The target is a HicB-like antitoxin of toxin-antitoxin system domain-containing protein.

Target sequence: MKFAPKGKGSGVKSHIFKVVIEEDRFEDGRKAYHASCPALWGCHTWGHTAEEALANIQEAVELYVEDLRAAGEPIPVDPDRGAVEWPSPSVAINV

Starting antibody Fv, numbered sequentially along each chain: VH: QVQLQQPGTDLVKPGASVKLSCKASGYGFTRRHIHWVKQRPGQGLEWIGNILPASGITNQNEKFKNKATLTVDKSSSTAYMHLSSLTSEDSAVYYCAIIKAGLLYWGQGTTLTVSS VL: DIVMTQSQKFMSTSVGDRVSVTCKASQNIGNSVAWYQQKPGQSPKALIYSASSRLSGVPDRFTGSGSGTDFTLTISDVQSEDLTEYFCEQWSGPPITFGGGTKLEIK

Predicted structure:
């Protein structure tokens, strides 16, 4: 874990959201991947590959959070649904 | 302010096709799914499908795959639903909708009447 | 497809009463339920999302509860403008499906 730079990073928080990616089928029988964020109502997207679905759900979550902040609404923190807050900046990797 | 503008009514003959429009404003059009919902009296609400304008990816209810085709025109921020081979069963109010900040924004709905 | 069942199509109530509209899901959907109000000739208006989260501008007499398969919209101190129709909706996964609706009527 790396600390934020002095002065500017001390007020920055990280919000981490669990996402779920599941296999699905398009109407033509091709594989599809459905992605969702359980802590964010209505946050669903799709991709042709699991990698595309993951990228799309990341963008959807970012947009959702932008909307909440612009509206002055709290960002959900719900550990049971996989939404947690860290008191500092963080980096996540998928392996 | 999010707005989804739909024509109030459309009258068409059986066997024809129609292209319903939903003009969006007040948000970033390309990054949000646009949903379409059908409502007939006594039949409740049925989800037709959605489209993500940035990619053109659509997801549709199996029931509507041979009835409805979803498209967008990004330059005019307008979503379209093409309904083919119209019958009286297609007479309904059709809504477009988006989700923003956990809030559903509905268009006013287009009342489609299919009559001879 | 996940079926959402509102077992009562009509419910009679009076102004000032407490009434509960129920919705059952055909499988566990966590809290992935929204509740809508629809007045005649109008588009649906969202009241509750995530089973219990009230939307801004919705009076606090509207409360949502439940998780898993059993969900309830409760209206305390019913007002005359509340005598209209209510739907549940699930979006745990596609397709989105709706309950058949429950209409509140004057007793």
């Amino acid at each position: 874990m790396k600390f934020a730079p002095k002065g500017k990073g001390s007020g920055v928080k990280s919000h981490i959201f669990k996402v779920v990616i599941e296999e699905d089928r398009f109407e033509d029988g091709r594989k599809a991947y459905h992605a969702s964020c359980p802590a964010l109502w209505g946050c669903h997207t799709w991709g042709h590959t699991a990698e595309e679905a993951l990228a799309n759900i990341q963008e959807a979550v970012e947009l959702y959070v932008e909307d909440l902040r612009a509206a002055g609404e709290p960002i959900p923190v719900d550990p049971d649904r996989g939404a947690v807050e860290w008191p500092s900046p963080s980096v996540a990797i998928n392996v | 302010q999010v707005q989804l503008q739909q024509p109030g009514t459309d009258l068409v003959k059986p066997g024809a096709s129609v292209k319903l429009s939903c003009k969006a404003s007040g948000y970033g059009f390309t990054r949000r799914h646009i949903h379409w919902v059908k409502q007939r009296p006594g039949q409740g609400l049925e989800w037709i499908g959605n489209i993500l304008p940035a990619s053109g990816i659509t997801n549709q209810n199996e029931k509507f795959k041979n009835k409805a085709t979803l498209t967008v025109d990004k330059s005019s921020s307008t979503a379209y639903m093409h309904l083919s081979s119209l019958t009286s069963e297609d007479s309904a109010v059709y809504y477009c909708a988006i989700i923003k900040a956990g809030l559903l924004y509905w268009g006013q709905g287009t009342t489609l009447t299919v009559s001879s | 497809d996940i079926v959402m069942t509102q077992s009562q199509k009509f419910m009679s109530t009076s102004v000032g009463d407490r009434v509960s509209v129920t919705c059952k899901a055909s499988q566990n959907i966590g809290n992935s339920v929204a509740w809508y109000q629809q007045k005649p000739g109008q588009s649906p208006k969202a009241l509750i999302y995530s089973a219990s989260s009230r939307l801004s501008g919705v009076p606090d007499r509207f409360t949502g509860s439940g998780s898993g398969t059993d969900f309830t919209l409760t209206i305390s101190d019913v007002q005359s403008e509340d005598l209209t129709e209510y739907f549940c909706e699930q979006w745990s996964g596609p397709p989105i499906t709706f309950g058949g609706g429950t209409k509140l009527e004057i007793k």

Every structure and outcome here is a computed prediction, and none has been tested by experiment.

## Design 1: heavy-chain N59R

We begin in CDR-H2, where heavy-chain N59 rests against the target's W46. Against the starting antibody, N59R is predicted to give a far better binder. The arginine stays on W46 and forms a salt bridge with the target's D24, while heavy-chain I57 also settles onto W46. Length and positive charge probably let it reach an acid that asparagine cannot. This becomes the template, our best design so far and the base for further substitutions.

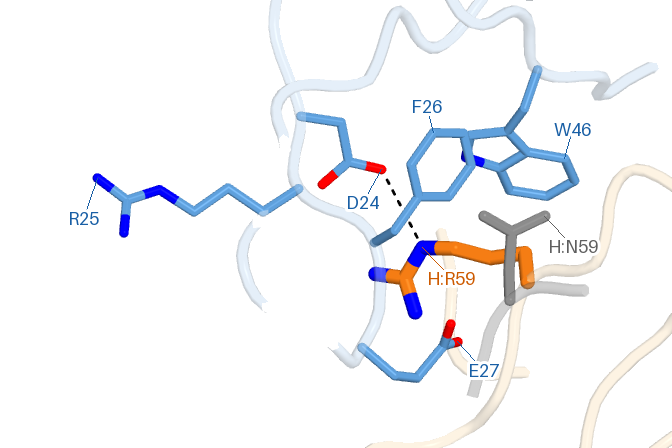
Heavy-chain N59R near the target's D24 and W46, with the old side chain gray, the new one orange and target residues blue. In every panel, a dashed line is a polar contact in that particular model; the text follows the consensus of the predictions, so the two can differ.

## Design 2: light-chain S32P and G93P

Light-chain S32 makes a backbone hydrogen bond to the target's W41, and G93 grazes the target's H44. After both become proline, predicted affinity is about the same. P32 only brushes W41, and P93 has no lasting contact. The original contacts seem dispensable, although the substitutions could offset each other. We keep the template.

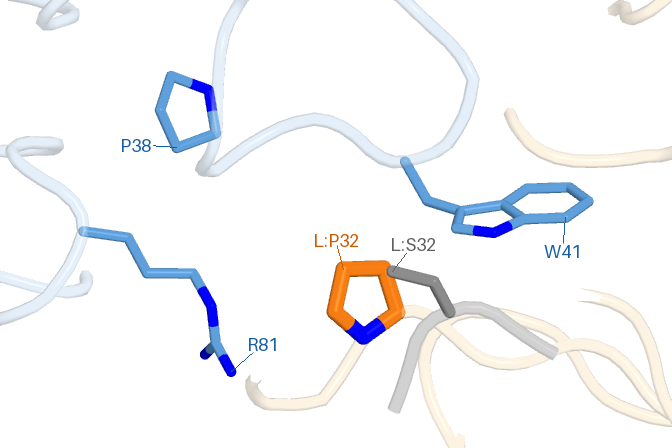
Light-chain S32P beside the target's P38, W41 and R81.

## Design 3: heavy-chain A54K and light-chain S50W

Heavy-chain A54 has no stable contact, and light-chain S50 scarcely reaches the target's W41. Modelled affinity after A54K and S50W stands above that of the template. The lysine forms a salt bridge with the target's E59, and the tryptophan lies against its P38, W41 and R81. Charge pairing and added buried surface could both help; this design cannot separate them. We carry both forward.

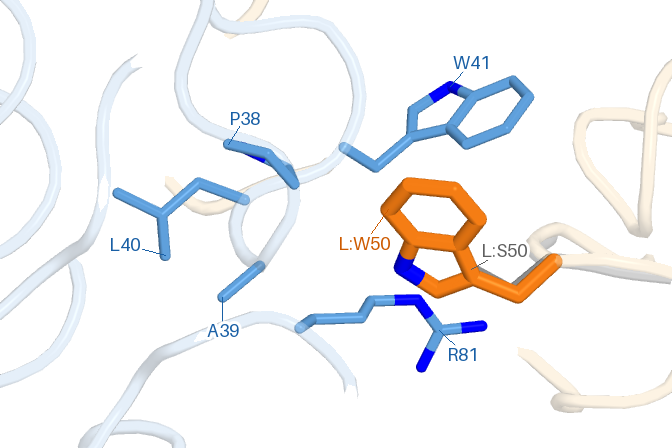
Light-chain S50W with the target's P38, W41 and R81, the earlier binder overlaid on the new pose.

## Design 4: heavy-chain R59A

Heavy-chain R59 pairs with the target's D24 and leans on W46. Against the template, R59A is predicted to leave a poorer binder. Alanine still touches W46, but the D24 salt bridge disappears, as does one between heavy-chain K100 and the target's D67. Touching W46 is apparently only part of this position's job. Arginine stays.

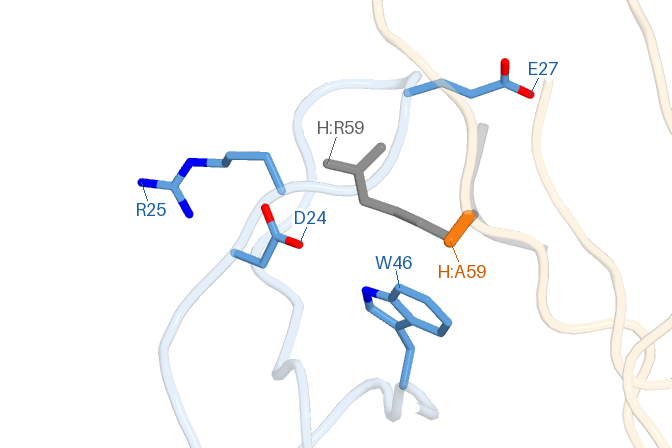
Heavy-chain R59A near the target's D24 and W46.

## Design 5: light-chain P94L

In CDR-L3, P94 sits against the target's H34 and W46. After P94L, computed affinity is essentially unchanged. Leucine keeps W46 and gives up H34. Meanwhile, heavy-chain I57 and R59 gain contacts, and heavy-chain H33, K65 and K100 lose some, including the K100 salt bridge. These shifts may cancel out. We keep proline.

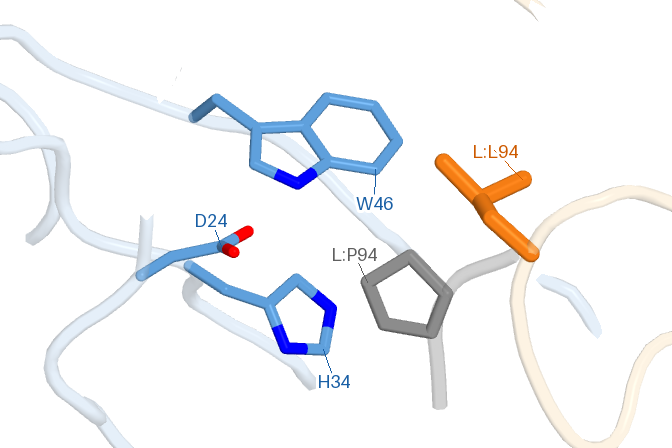
Light-chain P94L with the target's D24, H34 and W46.

## Design 6: heavy-chain K100P

Now to CDR-H3, where K100 lies against the target's D67 and forms a salt bridge with it. Predicted affinity after K100P stands far below that of the template. Proline only skims the target's W41, G42, C43 and Y64. Besides removing the charge, it restricts the backbone, which may disturb the whole loop. Lysine stays.

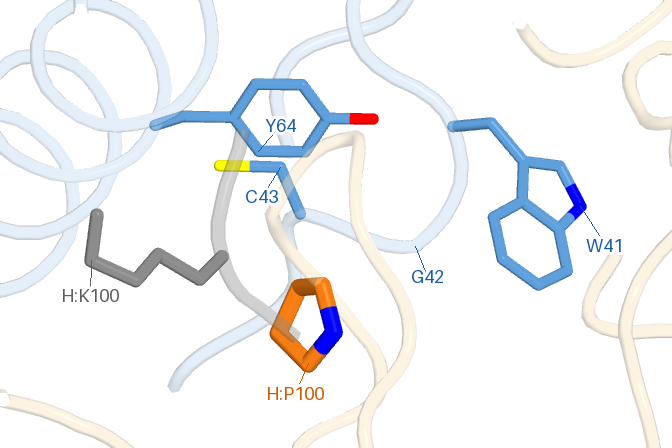
Heavy-chain K100P near the target's W41, G42, C43 and Y64, the earlier binder overlaid on the new pose.

## Design 7: heavy-chain H33K

In CDR-H1, H33 touches and hydrogen-bonds to the target's T45. Against the template, H33K is expected to leave a much poorer binder. Lysine bonds to the backbone of the target's H44 instead, and heavy-chain K54 and K100 lose contacts with the target's acids. A long, charged side chain probably fits badly here, with no acidic partner. We retain histidine.

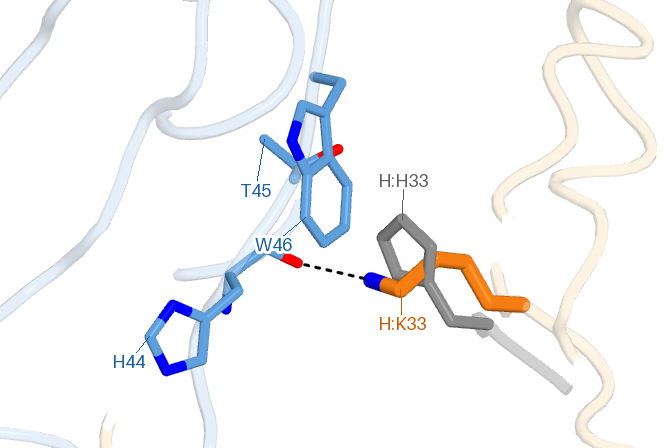
Heavy-chain H33K beside the target's H44, T45 and W46.

## Design 8: light-chain V33A

Light-chain V33, in CDR-L1, makes only glancing contact with the target's W41. After V33A, modelled affinity is about the same. Alanine's contact is just as faint, so this side chain seems to contribute little to the interface. The template stands.

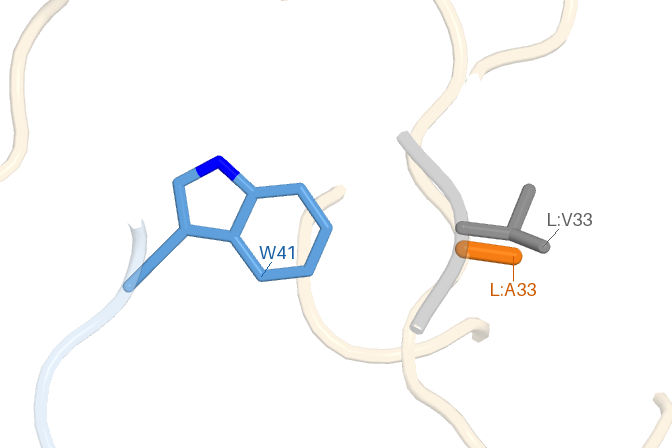
Light-chain V33A near the target's W41.

## Design 9: light-chain W50S

Light-chain W50, in CDR-L2, covers the target's P38, W41 and R81; here it returns to serine while heavy-chain K54 remains. Computed affinity after W50S stands below that of the template. Serine hardly reaches W41, and several heavy-chain contacts shift. This isolates a benefit from the tryptophan, probably through its broad ring surface, although the contribution of K54 remains open. We keep W50.

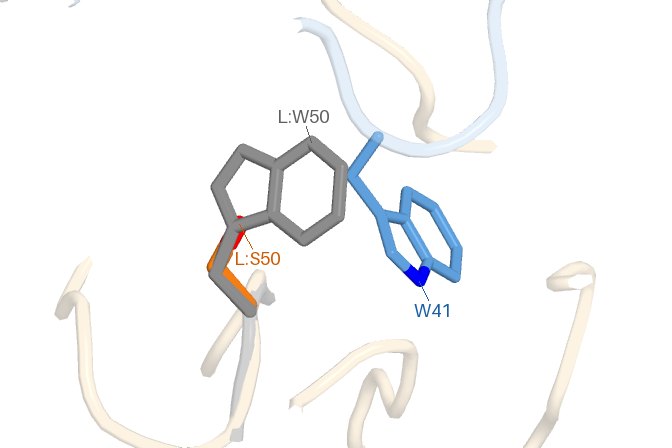
Light-chain W50S with the target's W41, the earlier binder overlaid on the new pose.

## Design 10: light-chain Y49D

Next door, the light-chain framework residue Y49 also rests on the target's W41. Against the template, Y49D is predicted to leave a far poorer binder. No reliable pose emerges, so we cannot describe new contacts. Plausibly, a small acid is costly to bury where an aromatic ring met the tryptophan. Tyrosine stays.

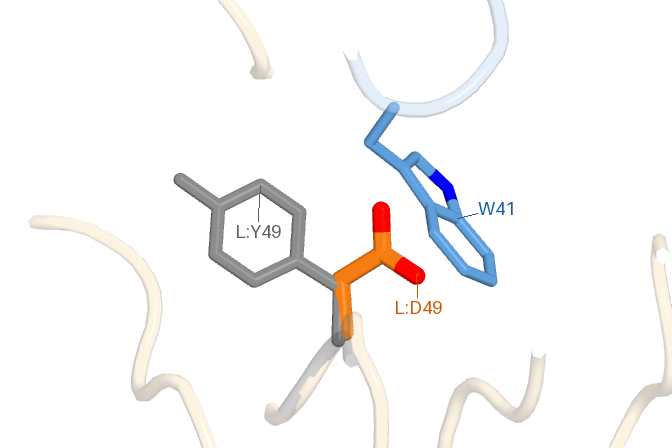
Light-chain Y49D near the target's W41, the variant placed on the template's pose.

## Design 11: heavy-chain I57V

Back in CDR-H2, I57 nestles against the target's F26, W46 and H48. After I57V, predicted affinity is lower. Valine holds on to F26 and W46 but loses H48. Even this conservative trim seems to leave the aromatic patch underfilled, so we keep isoleucine.

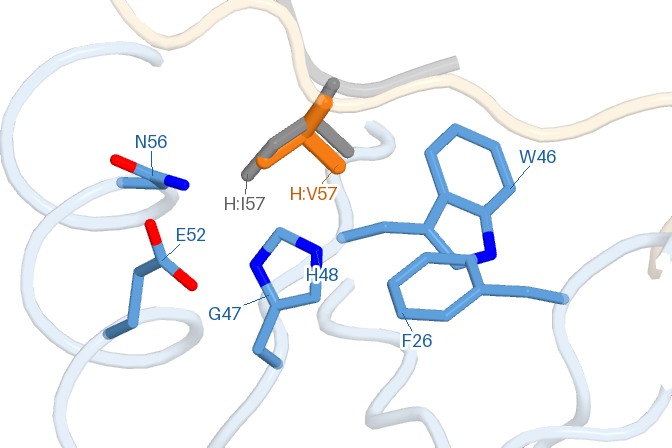
Heavy-chain I57V among the target's F26, W46 and H48.

## Design 12: heavy-chain K100L

We return to heavy-chain K100 and its partner, the target's D67. Modelled affinity after K100L stands below that of the template. Leucine merely grazes D67 and cannot pair with its charge. The predicted loss is smaller than with proline, which suggests that both side-chain chemistry and backbone shape matter. Lysine remains.

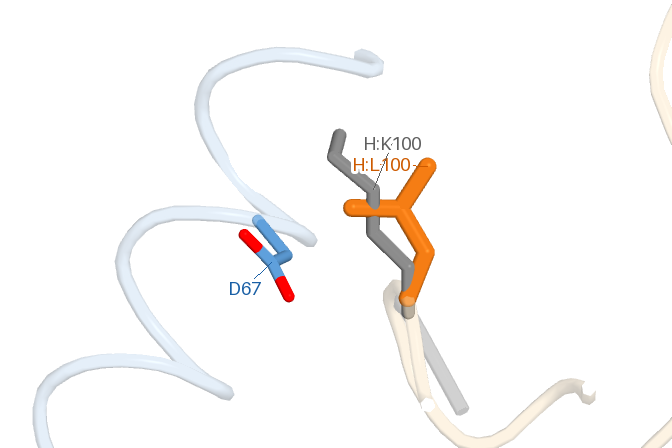
Heavy-chain K100L beside the target's D67.

## Design 13: light-chain S32K and W91F

In the template, light-chain S32 just brushes the target's W41, while W91 lies on the target's G42 and H44 and makes a backbone hydrogen bond with H44. Against the template, S32K with W91F is predicted to leave a poorer binder. K32 finds no steady partner, and F91 touches W41 in place of G42 and H44. The smaller ring is a plausible cause, but we cannot exclude the lysine. Neither is kept.

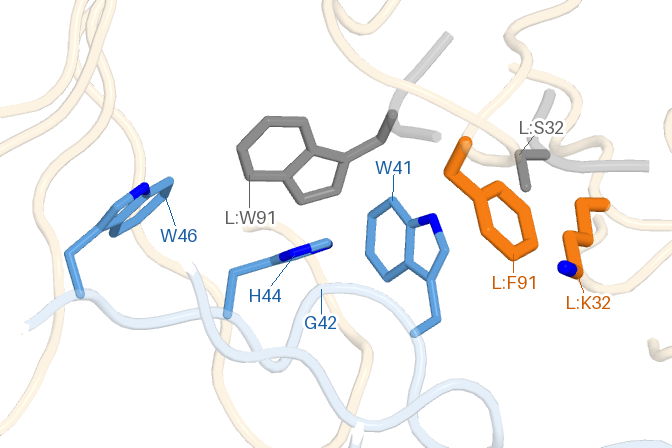
Light-chain W91F and S32K with the target's W41, G42, H44 and W46.

## Design 14: heavy-chain I99T

In CDR-H3, I99 presses against the target's G42. After I99T, computed affinity is higher. Threonine itself only skims the target's D67, but heavy-chain A101 gains packing and a backbone hydrogen bond with the target's Y64, and heavy-chain L103 meets W41. The smaller, polar residue may let the loop settle more closely. Notice that K100 loses its salt bridge, so that bridge alone cannot explain the preference for lysine. This is our new template.

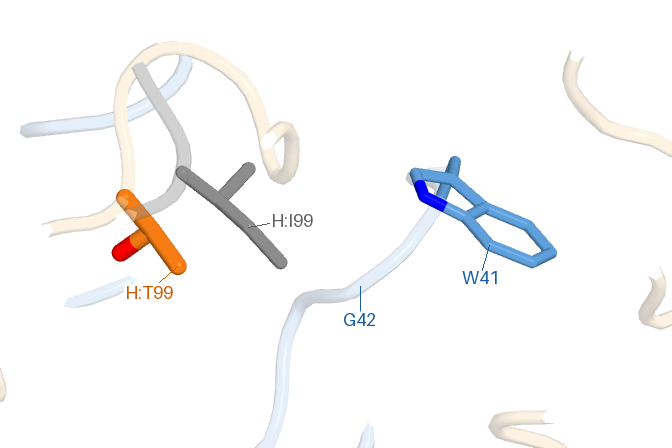
Heavy-chain I99T near the target's W41 and G42.

## Design 15: heavy-chain R59N and light-chain W50S

Here two positions return to their starting residues. Heavy-chain R59 engages the target's D24 and W46, and light-chain W50 now covers its W41 and R81. Predicted affinity after R59N and W50S stands below that of the template. The D24 salt bridge is gone, serine scarcely touches W41, and heavy-chain G102 loses its backbone bond to W41. This agrees with the earlier single substitutions at both sites. The template stands.

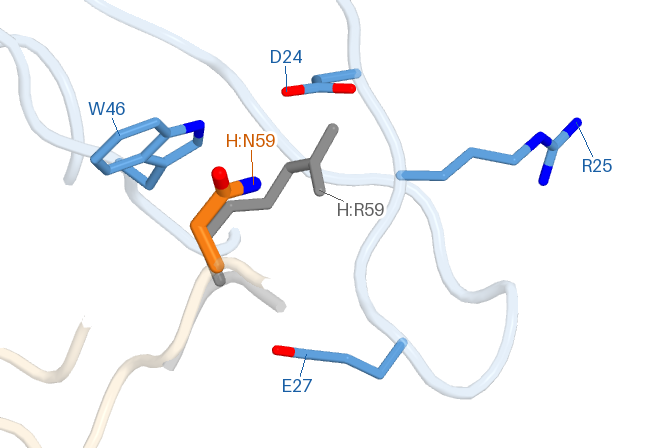
Heavy-chain R59N near the target's D24 and W46.

## Design 16: light-chain N31E and P95L

Light-chain N31 hydrogen-bonds to the target's R81, while P95 has no lasting contact. Against the template, N31E with P95L is predicted to give a better binder. Glutamate forms a salt bridge with R81. L95 stays off the target, yet heavy-chain H33 and N50 now reach the target's W46. The charge pair is an appealing explanation, but leucine might act indirectly, so neither gets sole credit. Both enter the template.

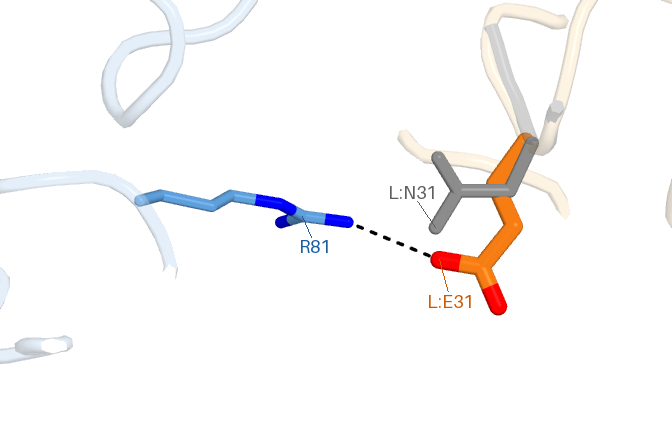
Light-chain N31E with the target's R81.

## Design 17: heavy-chain H33N

Heavy-chain H33 now hydrogen-bonds to the target's T45 and touches both T45 and W46. After H33N, expected affinity is about the same. Asparagine only brushes the target's H44, T45 and W46, while heavy-chain L52, I57 and R59 gain contacts that may compensate. The T45 bond thus looks dispensable, and lysine's trouble was more likely its length or charge. We keep histidine.

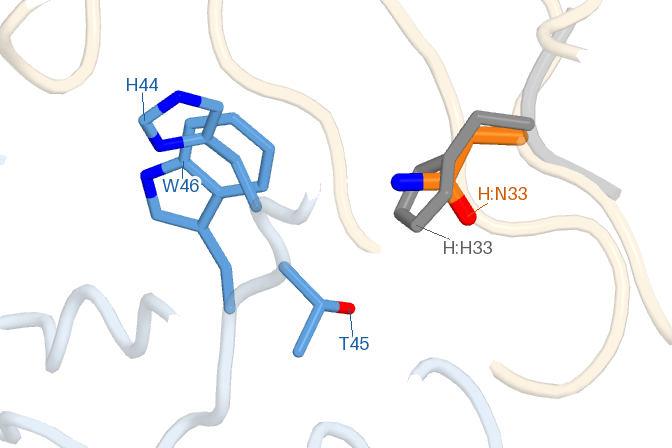
Heavy-chain H33N beside the target's H44, T45 and W46.

## The resulting antibody

Design 16 is the best overall, carrying heavy-chain A54K, N59R and I99T with light-chain N31E, S50W and P95L. Its interface is modelled with confidence, and it is predicted to bind far better than the starting antibody.

Final sequence: VH: QVQLQQPGTDLVKPGASVKLSCKASGYGFTRRHIHWVKQRPGQGLEWIGNILPKSGITRQNEKFKNKATLTVDKSSSTAYMHLSSLTSEDSAVYYCAITKAGLLYWGQGTTLTVSS VL: DIVMTQSQKFMSTSVGDRVSVTCKASQNIGESVAWYQQKPGQSPKALIYWASSRLSGVPDRFTGSGSGTDFTLTISDVQSEDLTEYFCEQWSGPLITFGGGTKLEIK

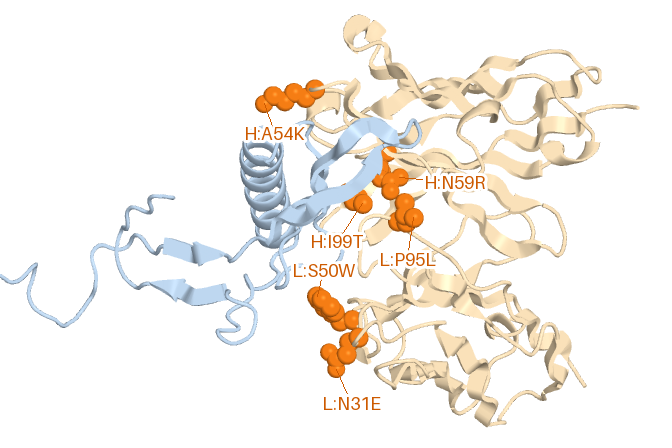
The whole final complex, with the target pale blue, the binder pale orange and side chains that differ from the start as orange spheres.

## What this target wants

The predictions favor generous packing around the target's W41 and W46. Near W41, that means aromatic rings at light-chain 49 and 50, with light-chain W91 alongside, though W91 was never changed alone. Near W46, it means isoleucine at heavy-chain 57, which also reaches the target's F26 and H48.

They also favor complementary charges, most clearly arginine at heavy-chain 59 facing the target's D24. Heavy-chain K54 facing E59 and light-chain E31 facing R81 fit that pattern, but each arrived with another substitution. Heavy-chain R31 and R32 meet the target's E66 and D67, though neither was varied.

In CDR-H3, the predictions favor threonine at 99 and lysine at 100, with the loop's backbone bonding to the target's W41, Y64 and D67. There is some latitude elsewhere: light-chain 33 tolerates alanine, light-chain 94 leucine, and heavy-chain 33 asparagine.

They argue against shortening heavy-chain 57 or 59 or light-chain 50, against leucine at heavy-chain 100, and most strongly against proline at heavy-chain 100, lysine at heavy-chain 33 and aspartate at light-chain 49.